Client: My target is the chaperone modulatory protein CbpM from Gammaproteobacteria: MNESILSVSIEELCKSDDIDQTMVIEVVEFGIARPVEGNTIQDWKFDTSTVHWLKKAIRLNRQLEIDWVGVAMVIELLKQREALEYENHALQRQLARFLET

My starting design is a 63-residue minibinder: MTAEELMAAIERILDRVYDRISRMILASGLSGDEKRRRLESLSRRFRRQLSSFLSLVRAAAAQ

Co-folded model of the target and the binder:
């Protein structure tokens, strides 16, 4: 019995979010998302974090008609922004604790 | 931070995208000719997209 609730199959992605399998393949081939398991495309599974980025990438390609190389560039910048925002918040909390003592 | 420093930082981040895709092509099971063709296409597309993107960033930073 599989009790993993942290991954989504390619079949589930294509059914629930009006996502074309061809688009998922492109997202993987351009390094925007990586499946956590699966030997064939039909067996691919993606964790929740990866699904988040995969959905953003597909929206950018569809709604803004951005080439997949351009999509990969935008997604990378968004990931860097999110990581920098997290690091900045953590550093400010560390500085605040230091100044209290 | 100057616009030039921001653009250099962005370019460095985006170079990682190029490197990642290049490594995926090289590690694939594709033929040598297919790898060459895909790498040439990637290089052309990346240069065009990067130039366009940096121009947009420069214009936005000037406001």

What does the site look like?

Consultant: Two binder helices lie against a mostly helical patch. The target's Phe30, Val69, Gly70, Ala72, Met73 and Leu77 form a nonpolar surface, bordered by its acidic Asp67 and Glu76. All structures and binding changes here are computed predictions, not laboratory measurements. Each variant is compared with the parent sequence, meaning the best design so far.

Client: In binder helix 1, Ile13 rests against the target's Leu77 and Gln80, and Arg16 hydrogen-bonds to that glutamine. What's the effect of I13V with R16I?

Consultant: Negative, by prediction. The variant has no reliable placement on the target, so contacts can't explain the result or assign it to either edit.

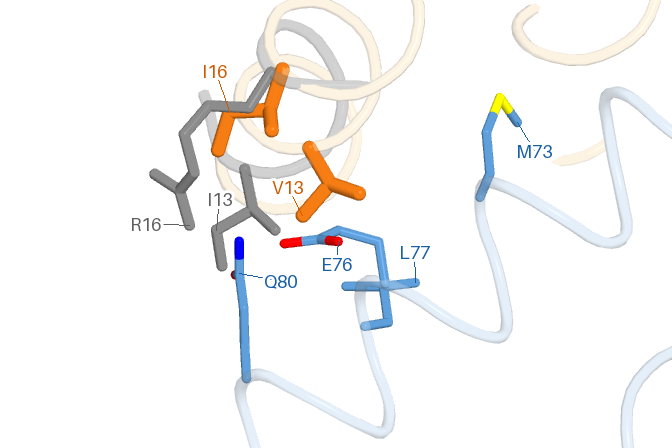
I13V and R16I near the target's Met73, Glu76, Leu77 and Gln80, with old side chains gray, new ones orange and target residues blue. These views use one predicted model apiece and draw its polar contacts as dashes; some don't hold up in repeat predictions, and the text doesn't count them.

Client: The binder's Ile21 touches the target's Phe30, while Gln49, in binder helix 2, meets Gly70 and Met73. Tell me what I21D with Q49K does to affinity.

Consultant: It lowers predicted affinity sharply, and no convincing complex forms. Both edits bring charge to nonpolar surface, where shedding water is probably costly.

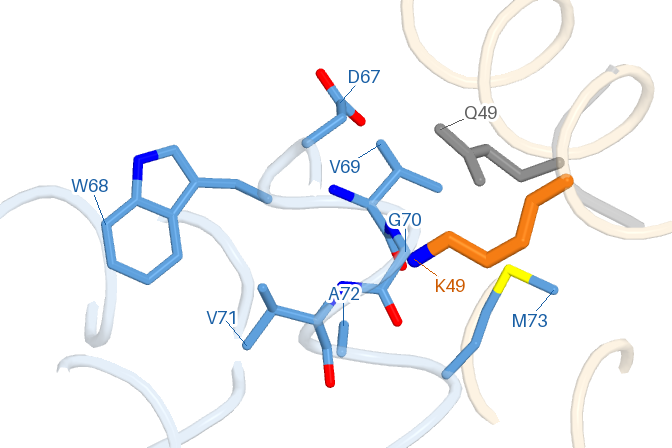
Q49K near the target's Asp67, Gly70 and Met73, with the variant laid onto the parent's pose.

Client: The binder's Val17 sits against the target's Ala72 and Glu76. Its Arg20 forms a salt bridge with Glu76 and a hydrogen bond to the target's Gly31 backbone. After V17L and R20K, how well does it bind?

Consultant: Much less well, the prediction suggests, with its position uncertain. Lysine keeps the charge but may not span both partners as arginine does, and leucine may crowd its spot.

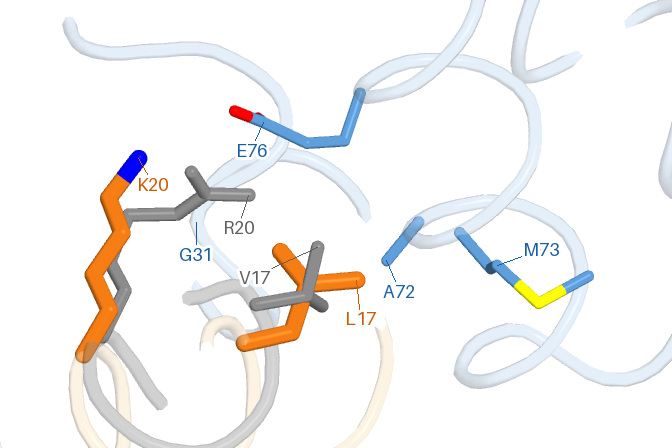
V17L and R20K beside the target's Gly31, Ala72, Met73 and Glu76.

Client: R20I replaces that same arginine, and F46M replaces a binder ring lying on the target's Val69 and Met73. Does the pair weaken binding?

Consultant: Yes, predicted binding falls steeply, with no dependable pose. Isoleucine can make neither of arginine's polar links, a plausible cause, though F46M may contribute.

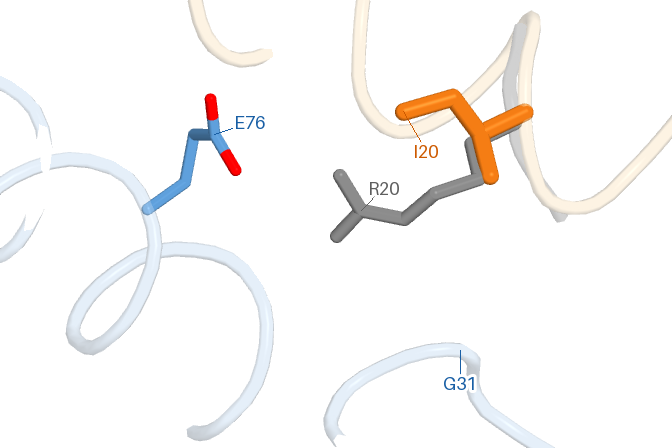
R20I with the target's Gly31 and Glu76, the variant overlaid on the parent's pose.

Client: V17H, F46L and Q49M change binder residues covering the target's Val69, Gly70, Ala72, Met73 and Glu76. Does the binder become less sticky?

Consultant: Yes, far less sticky as modelled, and it finds no clear seat. A polar histidine ring may fit poorly where valine sits, but these edits can't be separated.

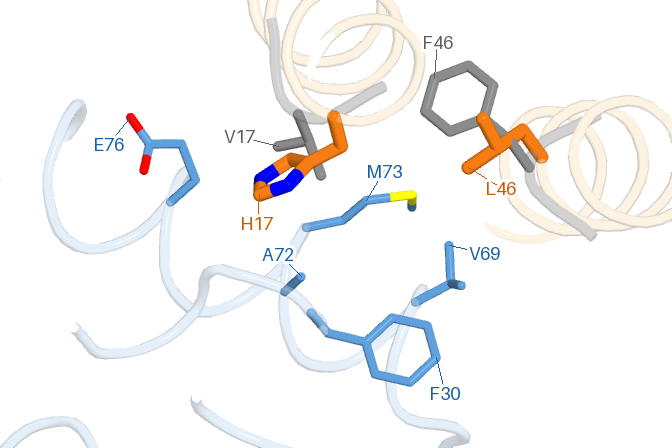
V17H and F46L among the target's Phe30, Val69, Ala72, Met73 and Glu76.

Client: The binder's Ile13 contacts the target's Leu77 and Gln80, and its Leu14 contacts Met73 and Leu77. Is I13V with L14S a gain or a loss?

Consultant: A large predicted gain, and this becomes the parent sequence. Val13 meets the target's Met73, Glu76 and Leu77, while Ser14 keeps Met73. In binder helix 2, Phe53 moves from Leu77 to Gly70 and Met73, Gln49 picks up Val69, and Leu50 leaves Met73. Smaller side chains may let both helices settle more favorably, though neither edit earns the credit alone.

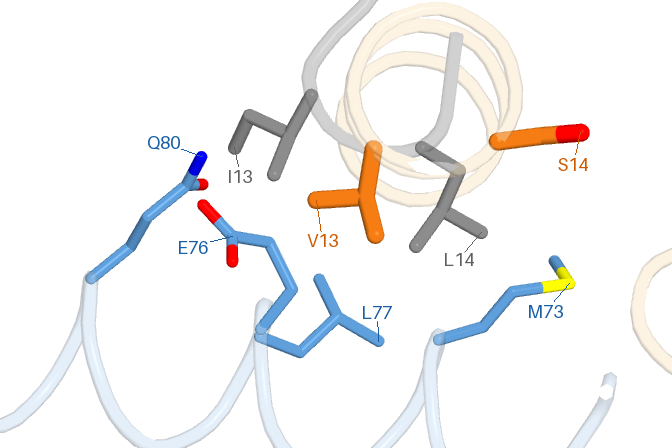
I13V and L14S facing the target's Met73, Glu76, Leu77 and Gln80.

Client: V13I reverses the edit beside the target's Met73, Glu76 and Leu77, and Q49F replaces a glutamine now touching Val69, Gly70 and Met73. Their joint effect?

Consultant: Negative, as computed. Phe49 adds contact with the target's Asp67, but the binder's Ile13, Phe46 and Phe53 all lose Met73, and Phe53 also loses Gly70. The added bulk may disturb the neighboring packing.

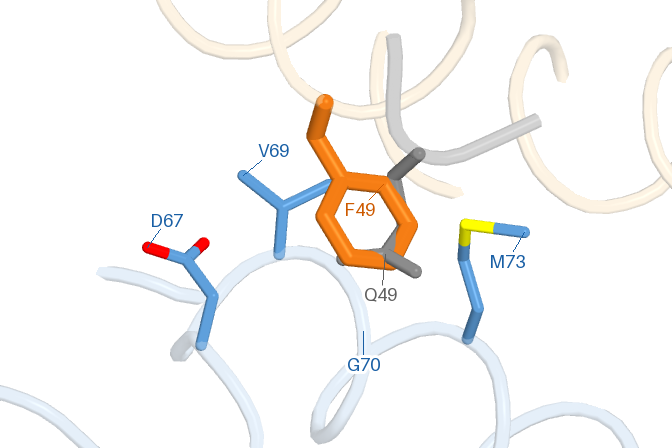
Q49F beside the target's Asp67, Val69, Gly70 and Met73.

Client: The binder's Ala9 only grazes the target's Leu77, and its Val17 lies on Ala72 and Glu76. What does A9L with V17I do to affinity?

Consultant: It lowers expected affinity greatly. The binder's Leu9 and Ile10 now press on Leu77, and Ile17 gains Met73 as Val13 loses it. Those contacts don't explain so large a drop; touching more of the target need not mean fitting it better.

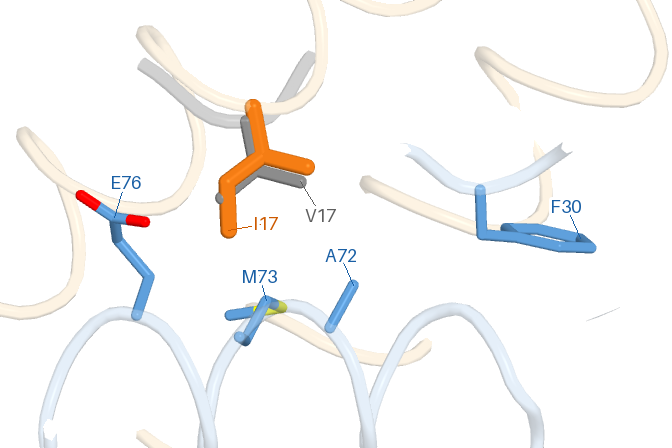
V17I with the target's Phe30, Ala72, Met73 and Glu76.

Client: The binder's Arg45 pairs with the target's Asp67 and lies along Phe30 and Val69. Its Ile21 also touches Phe30, and its Gln49 covers Val69, Gly70 and Met73. How well does it bind after I21F, R45K and Q49A?

Consultant: Probably far less well, going by the prediction, which yields no trustworthy arrangement. Changing two neighbors of Phe30 may spoil the fit there, and lysine may not reproduce arginine's salt bridge geometry.

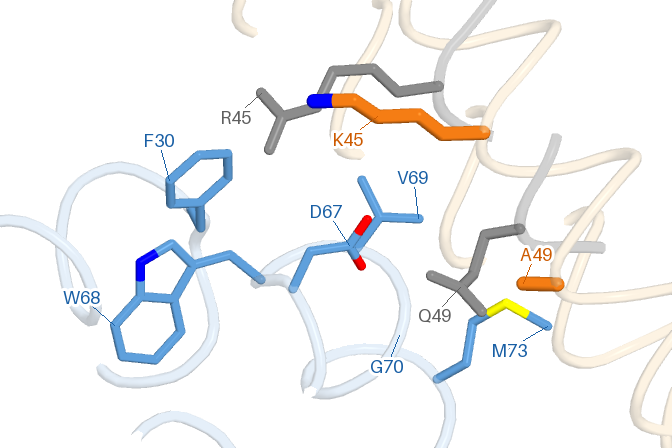
Q49A and R45K near the target's Phe30, Asp67, Val69, Gly70 and Met73.

Client: The binder's Ile10 brushes the target's Met73 and Leu77, and its Ile21 sits on Phe30. Does I10Y with I21L weaken binding?

Consultant: Yes, the predicted weakening is large. Tyr10 hydrogen-bonds to the target's Asp67 and lies over Val69, Gly70 and Met73, while Leu21 keeps Phe30. However, the binder's Arg45 loses Phe30 and Val69, and its Gln49 loses Gly70. Tyrosine reaching a different part of the site suggests an unfavorable shift of the binder.

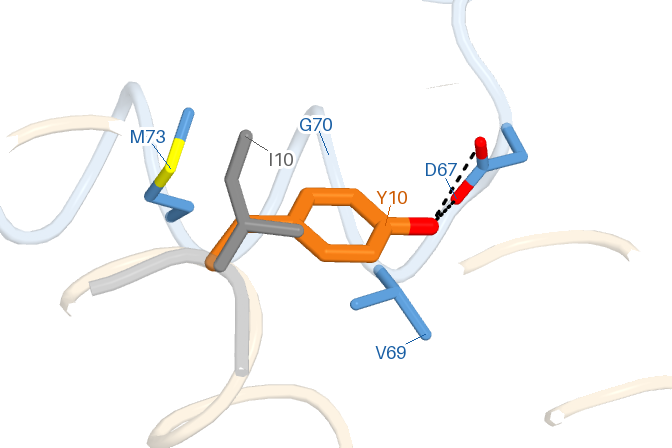
I10Y with the target's Asp67, Val69, Gly70 and Met73, the old binder laid onto the new pose.

Client: The binder's Val13, Ser14 and Val17 together cover the target's Ala72, Met73, Glu76 and Leu77. With V13A, S14N and V17S, does it become less sticky?

Consultant: Yes, much less sticky by prediction, with no well-defined complex. Serine at 17 may give up useful nonpolar packing against Ala72, although the other edits could matter too.

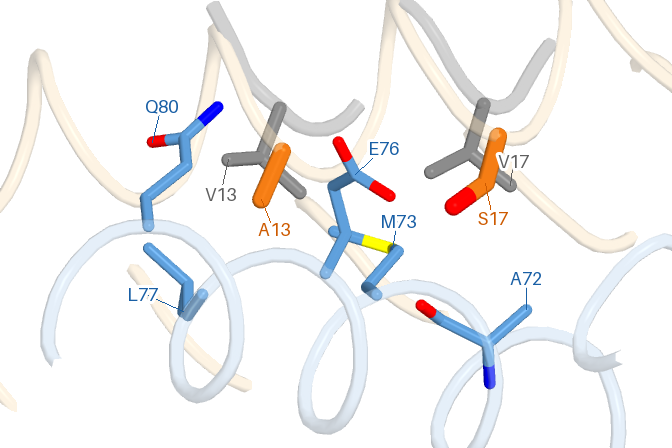
V13A and V17S near the target's Ala72, Met73, Glu76 and Leu77, the variant superimposed on the parent's pose.

Client: The binder's Met24 rests on the target's Glu29 and Gly31, and its Phe46 on Val69 and Met73. Is M24G with F46I a gain or a loss?

Consultant: Seemingly a loss, as modelled. Gly24 makes no lasting contact, Ile46 keeps only Val69, and the binder's Val17 trades Glu76 for Met73. Glycine removes a side chain and tends to loosen helices, which may account for the decline.

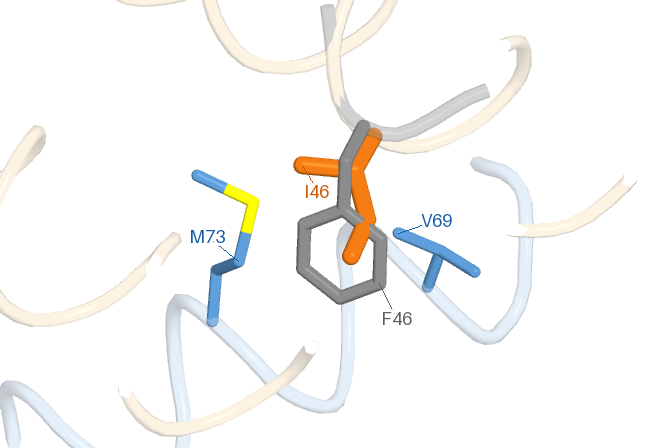
F46I beside the target's Val69 and Met73.

Client: The binder's Ala9 skims the target's Leu77, and its Phe53 covers Gly70, Met73 and Val74. What's the effect of A9Y with F53L?

Consultant: Strongly negative, by prediction, with no settled pose. Leucine may not replace a flat ring over Gly70, or tyrosine may be too large at 9. Neither edit is kept.

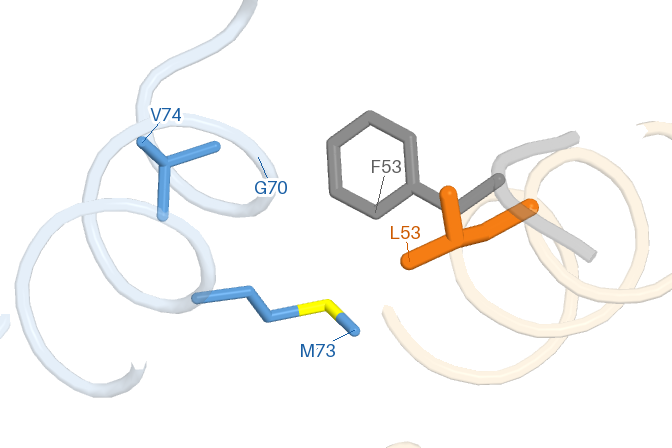
F53L against the target's Gly70, Met73 and Val74.

Client: The binder's Arg16 now forms a salt bridge with the target's Glu76. Its Val13 touches Met73, Glu76 and Leu77, and its Phe46 touches Val69 and Met73. Tell me what V13A, R16I and F46A do to affinity.

Consultant: They raise predicted affinity, so all three join Ser14 in the parent sequence. Ala13 keeps Glu76 and Leu77, Ile16 leans on Glu76 without the salt bridge, and Ala46 hardly reaches Val69. The binder's Val17 and Leu50 gain Met73 and its Arg20 adds packing against Gly31, while its Gln49 leaves Val69 and Met73. Less bulk may again improve the seating. V13A and R16I each appear in an earlier losing variant, so their company seems to matter.

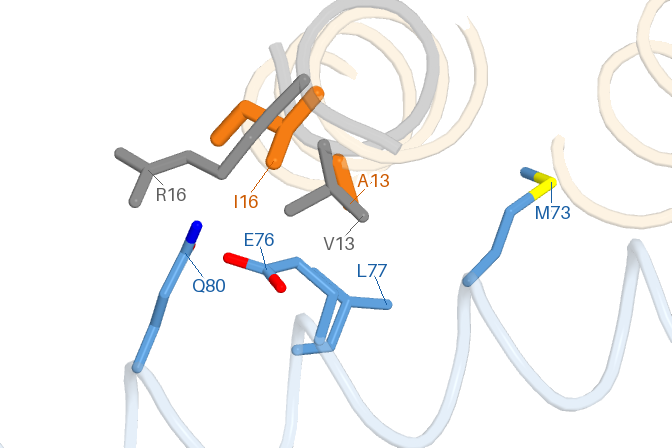
V13A and R16I facing the target's Met73, Glu76, Leu77 and Gln80.

Client: The binder's Arg20 holds the target's Gly31 and Glu76, its Arg45 holds Phe30, Asp67 and Val69, and its Leu42 just reaches Val69. After R20H, L42F and R45K, how well does it bind?

Consultant: Far less well, as computed, with no reliable placement. Both arginines that pair with the target's acids are replaced, which is a likely cause, though neither is tested alone.

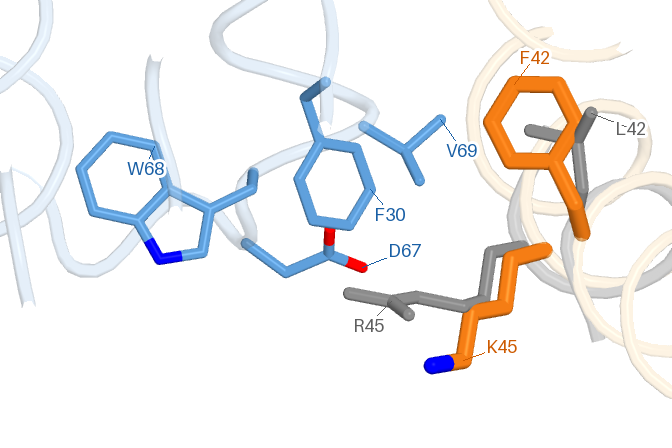
R45K and L42F near the target's Phe30, Asp67, Trp68 and Val69.

Client: The binder's Ile21 touches the target's Phe30, its Ala46 grazes Val69, and its Gln49 meets Gly70. Do I21L, A46V and Q49N weaken binding?

Consultant: No, predicted binding looks about the same, and the parent sequence stays. Leu21 keeps Phe30, Val46 brushes Val69 and Met73, and Asn49 hydrogen-bonds to Asp67 while touching Gly70 and Met73. Contacts lost by the binder's Ala13, Met24 and Leu50 may offset that new bond.

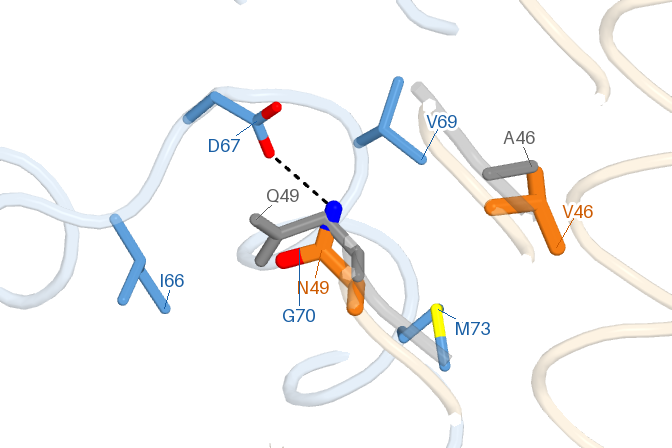
Q49N and A46V beside the target's Asp67, Val69, Gly70 and Met73.

Client: A9W, R45Y and F53Q replace the alanine near the target's Leu77, the arginine paired with Asp67, and the ring over Gly70, Met73 and Val74. Does the binder become less sticky?

Consultant: Yes, far less sticky as modelled, without a credible pose. Losing a salt bridge and aromatic packing together is a plausible reason, and tryptophan may add crowding.

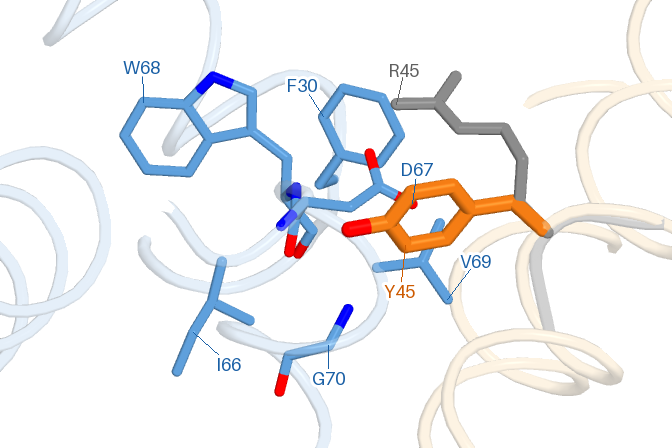
R45Y near the target's Phe30, Asp67 and Val69, the variant laid onto the parent's pose.

Client: The binder's Ala13, Ile16 and Val17 surround the target's Glu76, also reaching Ala72, Met73 and Leu77. Are A13M, I16K and V17W a gain or a loss?

Consultant: A large predicted loss, with no clear binding position. Lysine could in principle pair with Glu76, but methionine and tryptophan probably overfill this face.

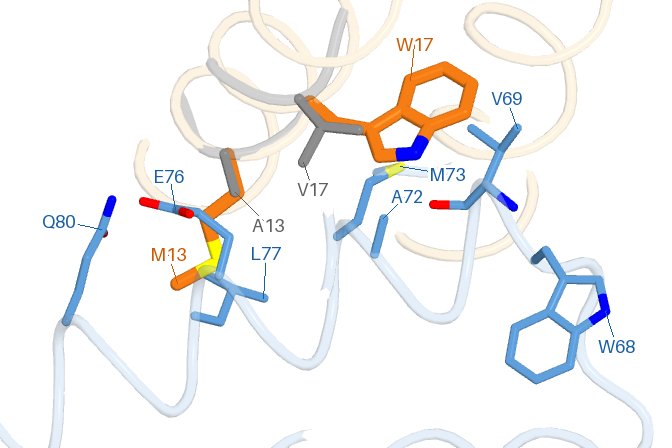
V17W and A13M near the target's Ala72, Met73, Glu76 and Leu77, the variant overlaid on the parent's pose.

Client: Which design comes out best overall?

Consultant: The one carrying I13A, L14S, R16I and F46A relative to the start. It is predicted to bind far better, with a confidently modelled interface: MTAEELMAAIERASDIVYDRISRMILASGLSGDEKRRRLESLSRRARRQLSSFLSLVRAAAAQ

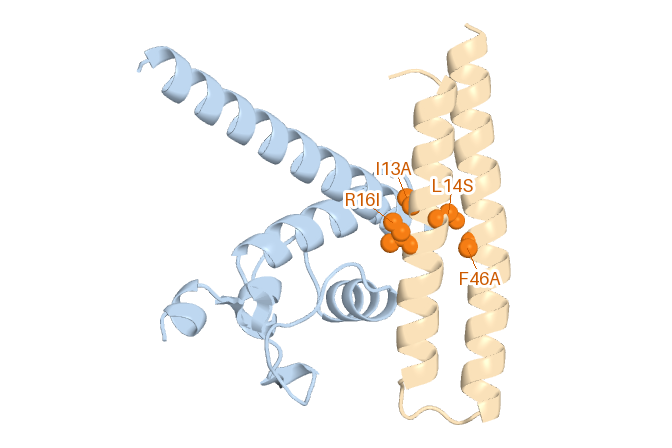
The whole final complex, with the target pale blue, the binder pale orange and side chains that differ from the start as orange spheres.

Client: What does this target want from a binder?

Consultant: The predictions favor arginine at binder positions 20 and 45, the first linking the target's Glu76 and Gly31 backbone, the second pairing with Asp67. They favor a low-profile face toward Met73, Glu76 and Leu77, made of the binder's Ala13, Ser14 and Val17, with Ile16 alongside. Further packing comes from isoleucine or leucine at 21 against the target's Phe30, Met24 by Glu29 and Gly31, Leu50 on Met73, and Phe53 over Gly70, Met73 and Val74. Binder position 46 can be small, and 49 suits a neutral amide.

They disfavor variants that replace either arginine, even with lysine, enlarge positions 9, 10 or 17, make 17 or 21 polar, or remove Met24 or Phe53. Since the edits always come in groups, each of these preferences remains an inference.